Target, 7,8-dihydroneopterin aldolase from Deinococci: MASAGTGRVVLSGLAFHGRHGVYQEESVFGARFVVDAELYYEFADIADELPQAVNYAAVYDLISGIVTGERWQLLEALAGRLARAVLAEQPRLSAVTVRVHKPHAPLPGVFEDVFAELHLTRR

Starting design, a 67-residue minibinder: SAERVQKAFELYRKYLKNLTHLAKFVRILKTDDDIRNANMEILGVSSEEMDAVIAKLEEYLREEARR

A model of the two together, with the target as the first chain:
Amino acid sequence: MASAGTGRVVLSGLAFHGRHGVYQEESVFGARFVVDAELYYEFADIADELPQAVNYAAVYDLISGIVTGERWQLLEALAGRLARAVLAEQPRLSAVTVRVHKPHAPLPGVFEDVFAELHLTRR
Amino acid sequence: SAERVQKAFELYRKYLKNLTHLAKFVRILKTDDDIRNANMEILGVSSEEMDAVIAKLEEYLREEARR
Repeated sequence: MASAGTGRVVLSGLAFHGRHGVYQEESVFGARFVVDAELYYEFADIADELPQAVNYAAVYDLISGIVTGERWQLLEALAGRLARAVLAEQPRLSAVTVRVHKPHAPLPGVFEDVFAELHLTRR
Repeated sequence: SAERVQKAFELYRKYLKNLTHLAKFVRILKTDDDIRNANMEILGVSSEEMDAVIAKLEEYLREEARR
């Protein structure tokens, strides 16, 4: 018997101006933040009706409000804040994965990206 | 206005004292329109004034590199 399929809907590359971080210039001038959110739930047999799906537009608005409107010192803390908020808002999710990217992190070297990733399951 | 440009220039120097960090941020202002626009709102400057601020920062960075 094939296992039931958990699927995911991904909000990928959500770009924001935010003021997270420990440096003073980050709180004054802000920086680029990019969020990916993977929304895990069962939809292999979903009816084609809007109320049957996780509302990813609401998830976008929630993420946008937190990233642009709150300030967190650590990427890990922001990722945790987002993951907990998404799970709380969308009770149909079995899990969420959040990645918070800070591609212009104030590090002296040349690099492509800095990000924190958290996978959080519903208990 | 020249006053707004000078004030914004001094603010960047105040908070971005490390010249490597300042240079990196200037490059971001030149290549990322969202960050540029957000900074224009923060500083209360027009697009033309922001161009002038960036030019002053680049001049400052050149002068500091010659020391």

The site on the target combines a helical stretch (Gln24, Glu25, Val28, Phe29), a strand surface that includes His17, Ala31 and Arg32, and a loop around His104. All three helices of the starting binder touch target Phe29, while helix 2 also meets the loop and helix 3 lies against the strands. Nothing here is measured in a lab: both the structures and the effects of mutations are computed.

## Step 1: Y12V

Relative to the starting design, Y12V strengthens the predicted association and becomes the running best. This helix 1 position contacts target Phe29 as either tyrosine or valine. The gains appear elsewhere: binder Thr20 meets target Pro108, and binder His21 rests against target Tyr23 and hydrogen bonds to Glu25. The smaller side chain may let the binder settle more closely onto the site.

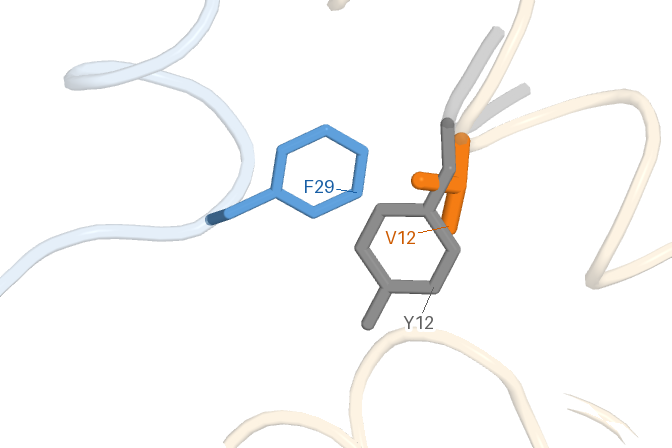
Y12V beside target Phe29, with the old side chain in gray, the new one in orange and the target in blue. Dashes in these pictures mark polar contacts in a single prediction; the text goes by what most predictions agree on, which may be fewer bonds.

## Step 2: F25V

F25V is computed to be strongly unfavorable for binding and is dropped. Binder Phe25, in helix 2, lies against target Phe29, and with valine there the binder cannot be placed reliably on the target. A short, branched side chain probably cannot fill the space of the ring, which may support the binder's own fold as well.

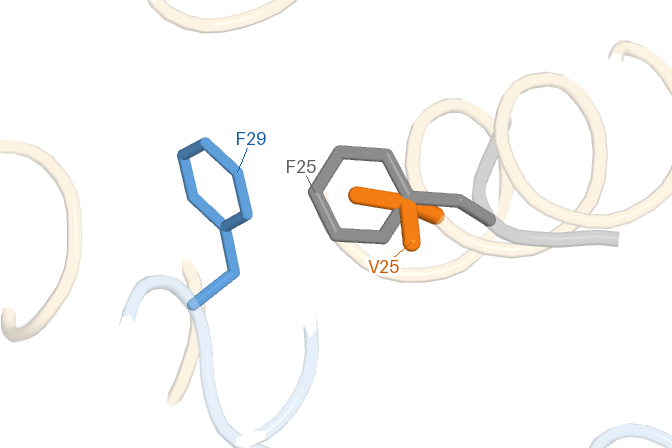
F25V next to target Phe29.

## Step 3: Y15W+I28Y

The Y15W+I28Y variant shows reduced predicted binding, so neither mutation is kept. In helix 1, tryptophan covers target Gln24, Glu25, Val28 and Phe29 just as tyrosine does, and position 28 in helix 2 still touches target His104. Binder Lys24, however, gives up target His104 and its hydrogen bond to the Ala105 backbone, bonding to the Gly109 backbone instead. This step alone cannot assign the loss to either mutation.

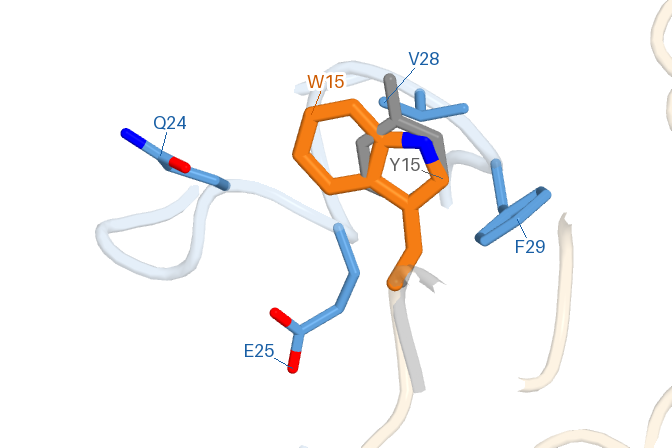
Y15W with target Gln24, Glu25, Val28 and Phe29.

## Step 4: N39G

With N39G, the binder likely ranks far below the running best, and Asn39 stays. This helix 3 asparagine leans on target Phe29 and hydrogen bonds to its backbone, whereas the glycine variant has no dependable bound arrangement. Glycine removes the side chain altogether and tends to loosen helices, and either effect could be responsible.

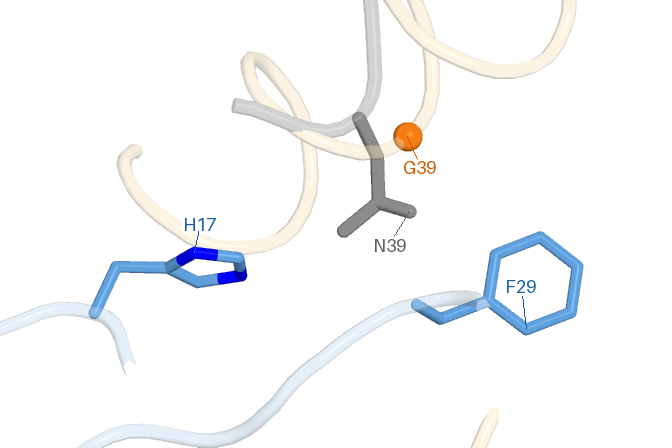
N39G near target His17 and Phe29.

## Step 5: F25S

From what the model says, F25S likely diminishes binding a great deal, so it is set aside. Serine replaces the helix 2 ring that meets target Phe29, and again no trustworthy complex emerges. Since a small polar residue and a small hydrophobic one both fare badly, the position appears to need a large nonpolar surface.

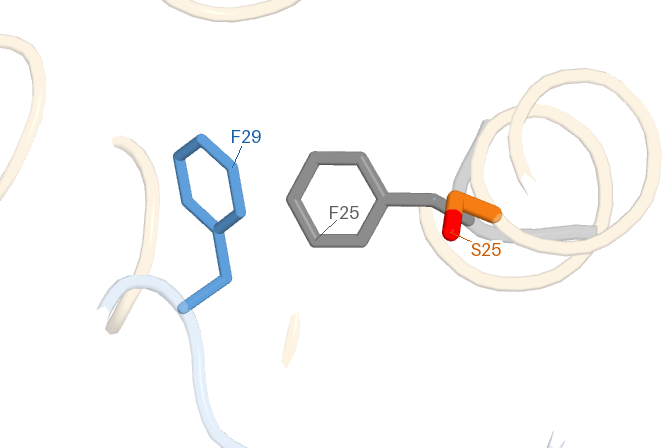
F25S next to target Phe29.

## Step 6: L16F+I35V

The predicted consequence of L16F+I35V is strengthened binding, and both mutations are carried forward. In the loop after helix 1, binder Phe16 retains leucine's contacts with target Glu25 and Phe29. In helix 3, Val35 keeps target His17 and Arg32 but loses Ala31. Binder His21 also gains a hydrogen bond to the target's Pro106 backbone. Another ring beside target Phe29 is plausibly helpful, but the two mutations are not separated here.

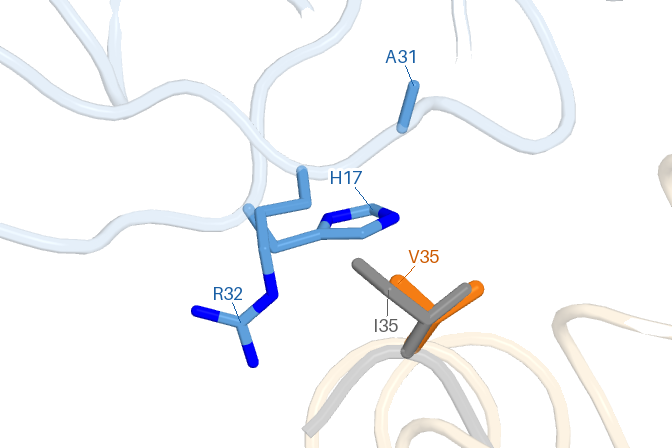
I35V with target His17, Ala31 and Arg32.

## Step 7: H21D

Compared with the running best, H21D greatly weakens the modelled association and is rejected. Binder His21, in helix 2, sits against target Tyr23 and Pro106 and hydrogen bonds to Glu25 and the Pro106 backbone. Aspartate loses all of this and brings a negative charge close to target Glu25, so repulsion probably adds to the cost. Binder Thr20 also parts from target Pro108.

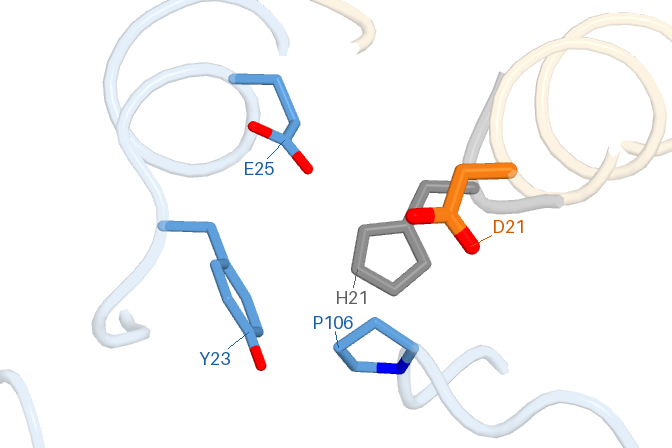
H21D among target Tyr23, Glu25 and Pro106.

## Step 8: A38Y

A38Y has essentially no effect on computed binding, and the running best keeps alanine. Either residue at this helix 3 position touches target His17. The much larger tyrosine finds no additional partner, which suggests an open edge of the interface with room to spare.

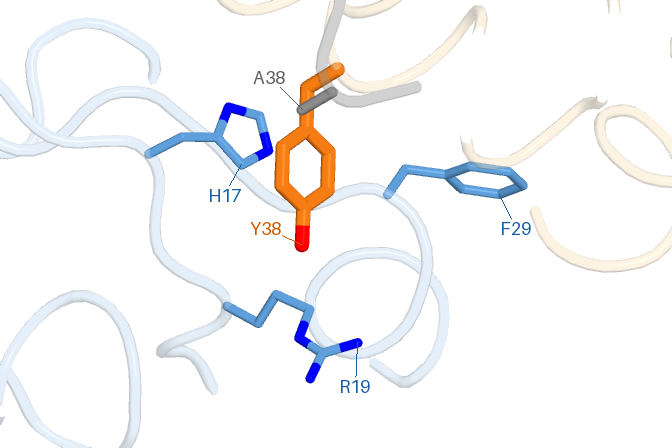
A38Y near target His17, Arg19 and Phe29.

## Step 9: D34L

The D34L variant shows greatly improved predicted binding and becomes the running best. Binder Asp34, in helix 3, forms a salt bridge with target Arg32. Leucine instead spreads over the target's strand residues Ala15, Phe16, His17 and Arg32. Covering that surface is probably worth more than the ion pair, especially as binder Asp32 already offers the arginine a counter-charge. The gain comes despite binder His21 losing its hydrogen bond to target Pro106.

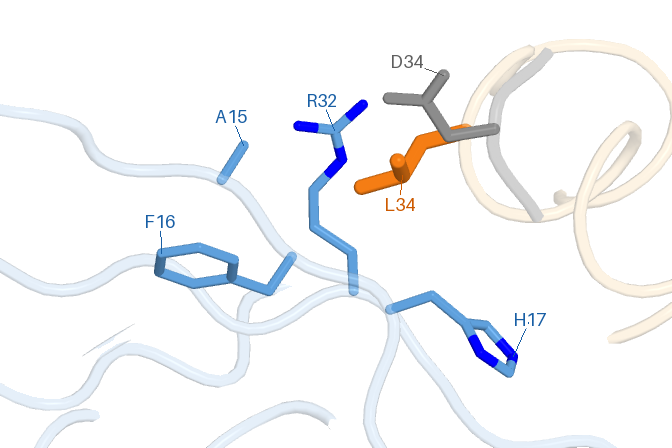
D34L against target Ala15, Phe16, His17 and Arg32.

## Step 10: F16N+I28S

With F16N+I28S, the design is expected to bind less well than the running best, and the pair is discarded. Asparagine in the binder's loop keeps target Glu25 but no longer reaches Phe29. Serine in helix 2 still touches target His104, while binder Lys24 trades target His104 and Ala105 for the Gly109 backbone. Both mutations replace hydrophobic bulk with a smaller polar group, so either could contribute.

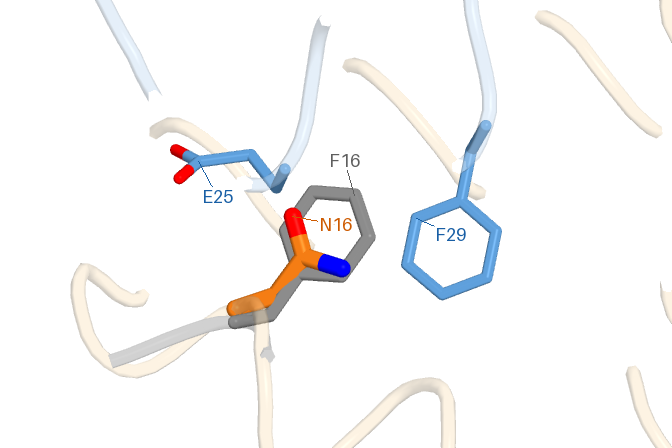
F16N beside target Glu25 and Phe29.

## Step 11: L34V

According to the model, L34V likely diminishes binding, so leucine remains. Valine holds on to target His17 but loses Ala15, Phe16 and Arg32, and new packing between binder Asp32 and target Arg32 does not compensate. Hydrophobicity alone seems insufficient at this helix 3 position: the side chain also needs the length to reach across the strands.

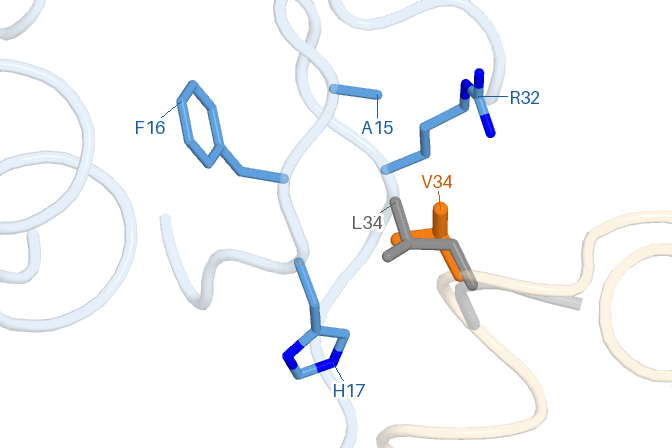
L34V with target Ala15, Phe16, His17 and Arg32.

## Step 12: F16Y

The computed consequence of F16Y is preserved binding, and the mutation is not adopted. Tyrosine in the binder's loop contacts target Glu25 and Phe29 as phenylalanine does. The ring presumably does the work in both cases, with the added hydroxyl making no hydrogen bond to the target.

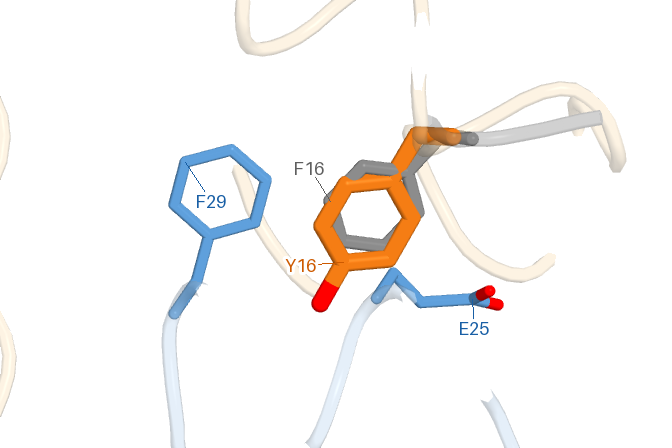
F16Y beside target Glu25 and Phe29.

## Step 13: N39D

Relative to the running best, N39D leaves the predicted association about the same, and asparagine is retained. Aspartate lacks the hydrogen bond to the target's Phe29 backbone but still rests on that residue, and binder Leu43 now touches it too. Read alongside N39G, this suggests that having a side chain here, for packing or helix stability, matters more than the hydrogen bond.

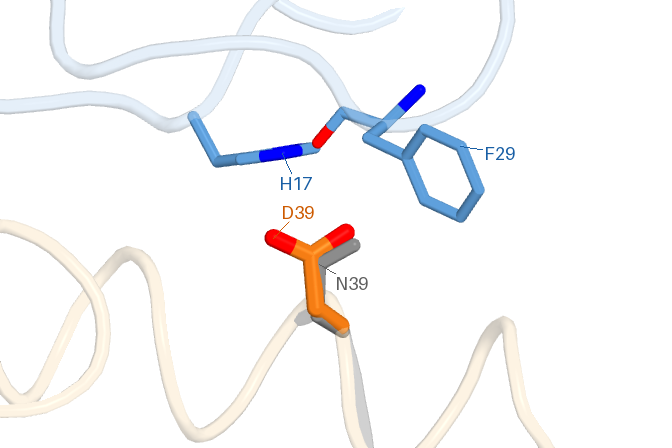
N39D near target His17 and Phe29.

## Step 14: A38S

A38S is modelled as neutral for binding and is not carried forward. Serine meets target His17 just as alanine does. With alanine, serine and tyrosine all performing similarly, this helix 3 position looks tolerant of both size and polarity.

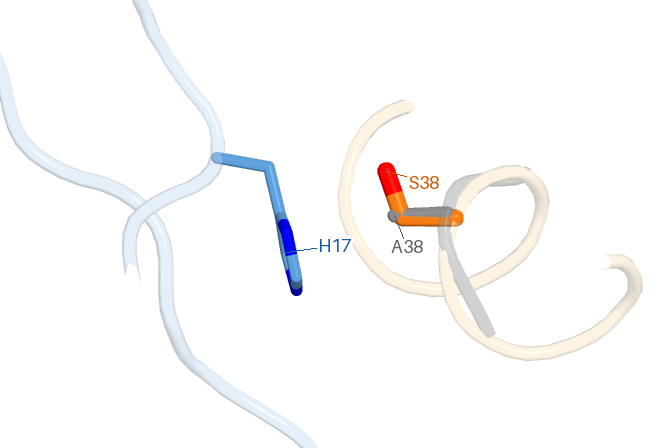
A38S next to target His17.

## Step 15: I28Y

The I28Y variant shows roughly unchanged predicted binding, so Ile28 stays in helix 2. Tyrosine maintains the contact with target His104, and binder Asp32 now packs against that histidine instead of hydrogen bonding to it. Binder Lys24 shifts to target Gly109 as in step 3, here at no evident cost. That points to Y15W as the likelier cause of the earlier loss, although the surrounding design has since changed.

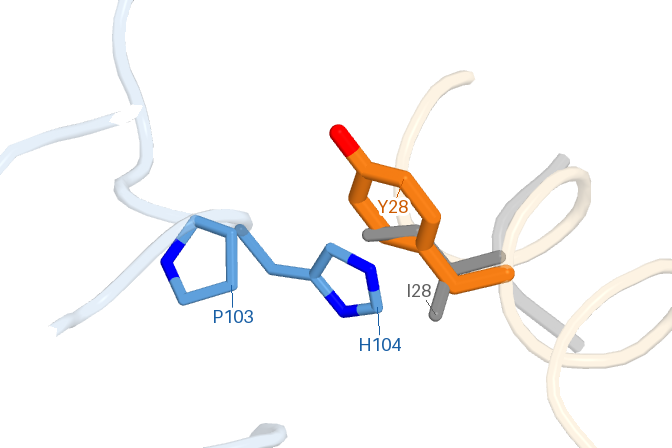
I28Y with target Pro103 and His104.

## Step 16: F16L+K24F

With F16L+K24F, the binder likely ranks below the running best, and neither mutation is taken up. Leucine in the binder's loop still touches target Glu25 and Phe29. In helix 2, phenylalanine stays against target His104 but cannot make lysine's hydrogen bond to the Ala105 backbone, and binder His21 loses target Pro106. The missing hydrogen bond, the missing ring at position 16, or both may explain the drop.

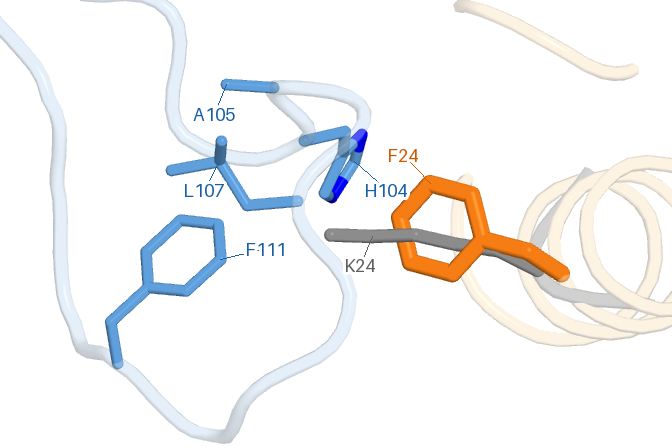
K24F with target His104, Ala105, Leu107 and Phe111.

## Step 17: D32W

The prediction is that D32W sharply diminishes binding, so aspartate is kept. From the loop before helix 3, binder Asp32 forms a salt bridge with target Arg32 and a hydrogen bond with target His104. Tryptophan merely lies against the arginine. Binder Leu34 also loses target Arg32 and binder Lys24 loses target His104, though binder Val35 picks up target His17. The bulky ring probably disturbs its neighbors as well as removing a polar link between strand and loop.

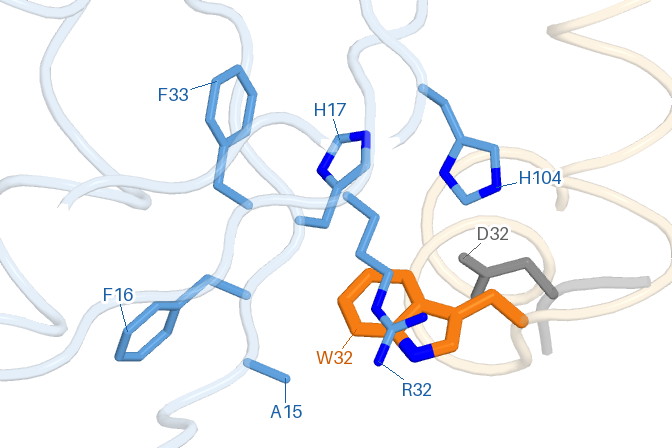
D32W among target Ala15, Phe16, His17, Arg32, Phe33 and His104.

## Step 18: I28E

The expected consequence of I28E is weakened binding, and the running best stands. Glutamate in helix 2 keeps target His104, adds Ala31 and hydrogen bonds to the Arg32 backbone, while binder Lys24 gains a bond to the target's Gly109 backbone. However, binder Lys24 and Asp32 both lose target His104, and binder Leu34 loses target His17. Placing a second carboxylate near binder Asp32 may cost more than the new contacts return.

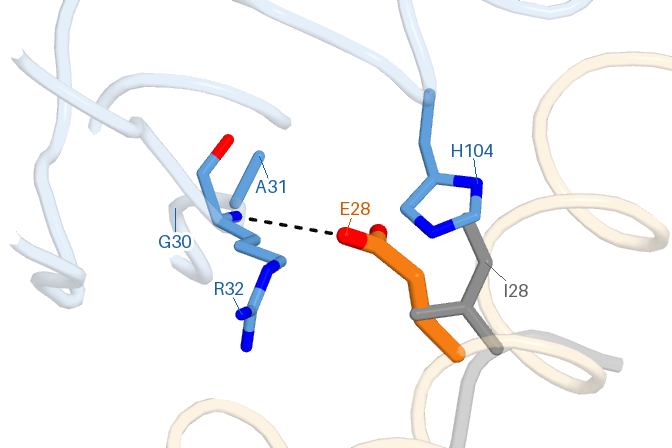
I28E with target Gly30, Ala31, Arg32 and His104.

## The resulting design

The best design overall is the one from step 9, carrying Y12V+L16F+D34L+I35V, and it is predicted to bind far better than the start.

Final sequence: SAERVQKAFELVRKYFKNLTHLAKFVRILKTDDLVRNANMEILGVSSEEMDAVIAKLEEYLREEARR

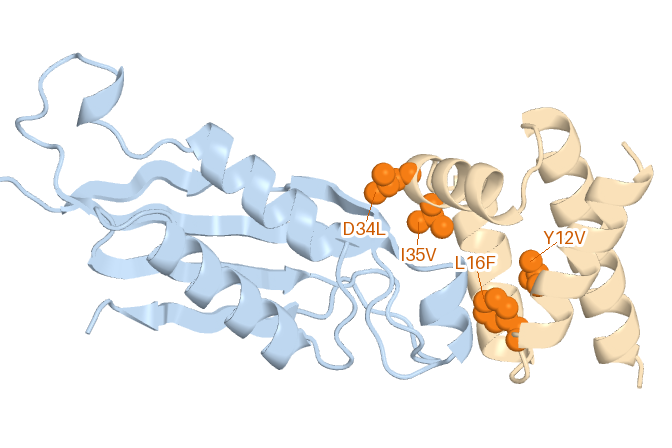
The whole final complex, with the target in pale blue, the binder in pale orange and the side chains that differ from the start as orange spheres.

## What this target wants from a binder

The predictions favor a largely hydrophobic enclosure around target Phe29, built from binder Val12, Tyr15, Phe16, Phe25, Asn39 and Ile42. Position 25 does far better with phenylalanine than with valine or serine, whereas position 12 prefers valine to tyrosine. Position 16 accepts phenylalanine or tyrosine, and position 39 accepts asparagine or aspartate.

On the target's strands, they favor a hydrophobic side chain with leucine's reach at binder position 34. The polar contacts that appear most worth keeping are binder Asp32 with target Arg32 and His104, and binder His21 with target Glu25. Binder position 38 is permissive, and position 28 takes isoleucine or tyrosine. The case for binder Tyr15, Lys24 and Val35 is less certain, because those positions change only alongside another mutation.

The choices to avoid, as modelled, are a small residue at binder position 25, glycine at 39, an acid at 21 or 28, aspartate or valine at 34, and a bulky aromatic in place of Asp32.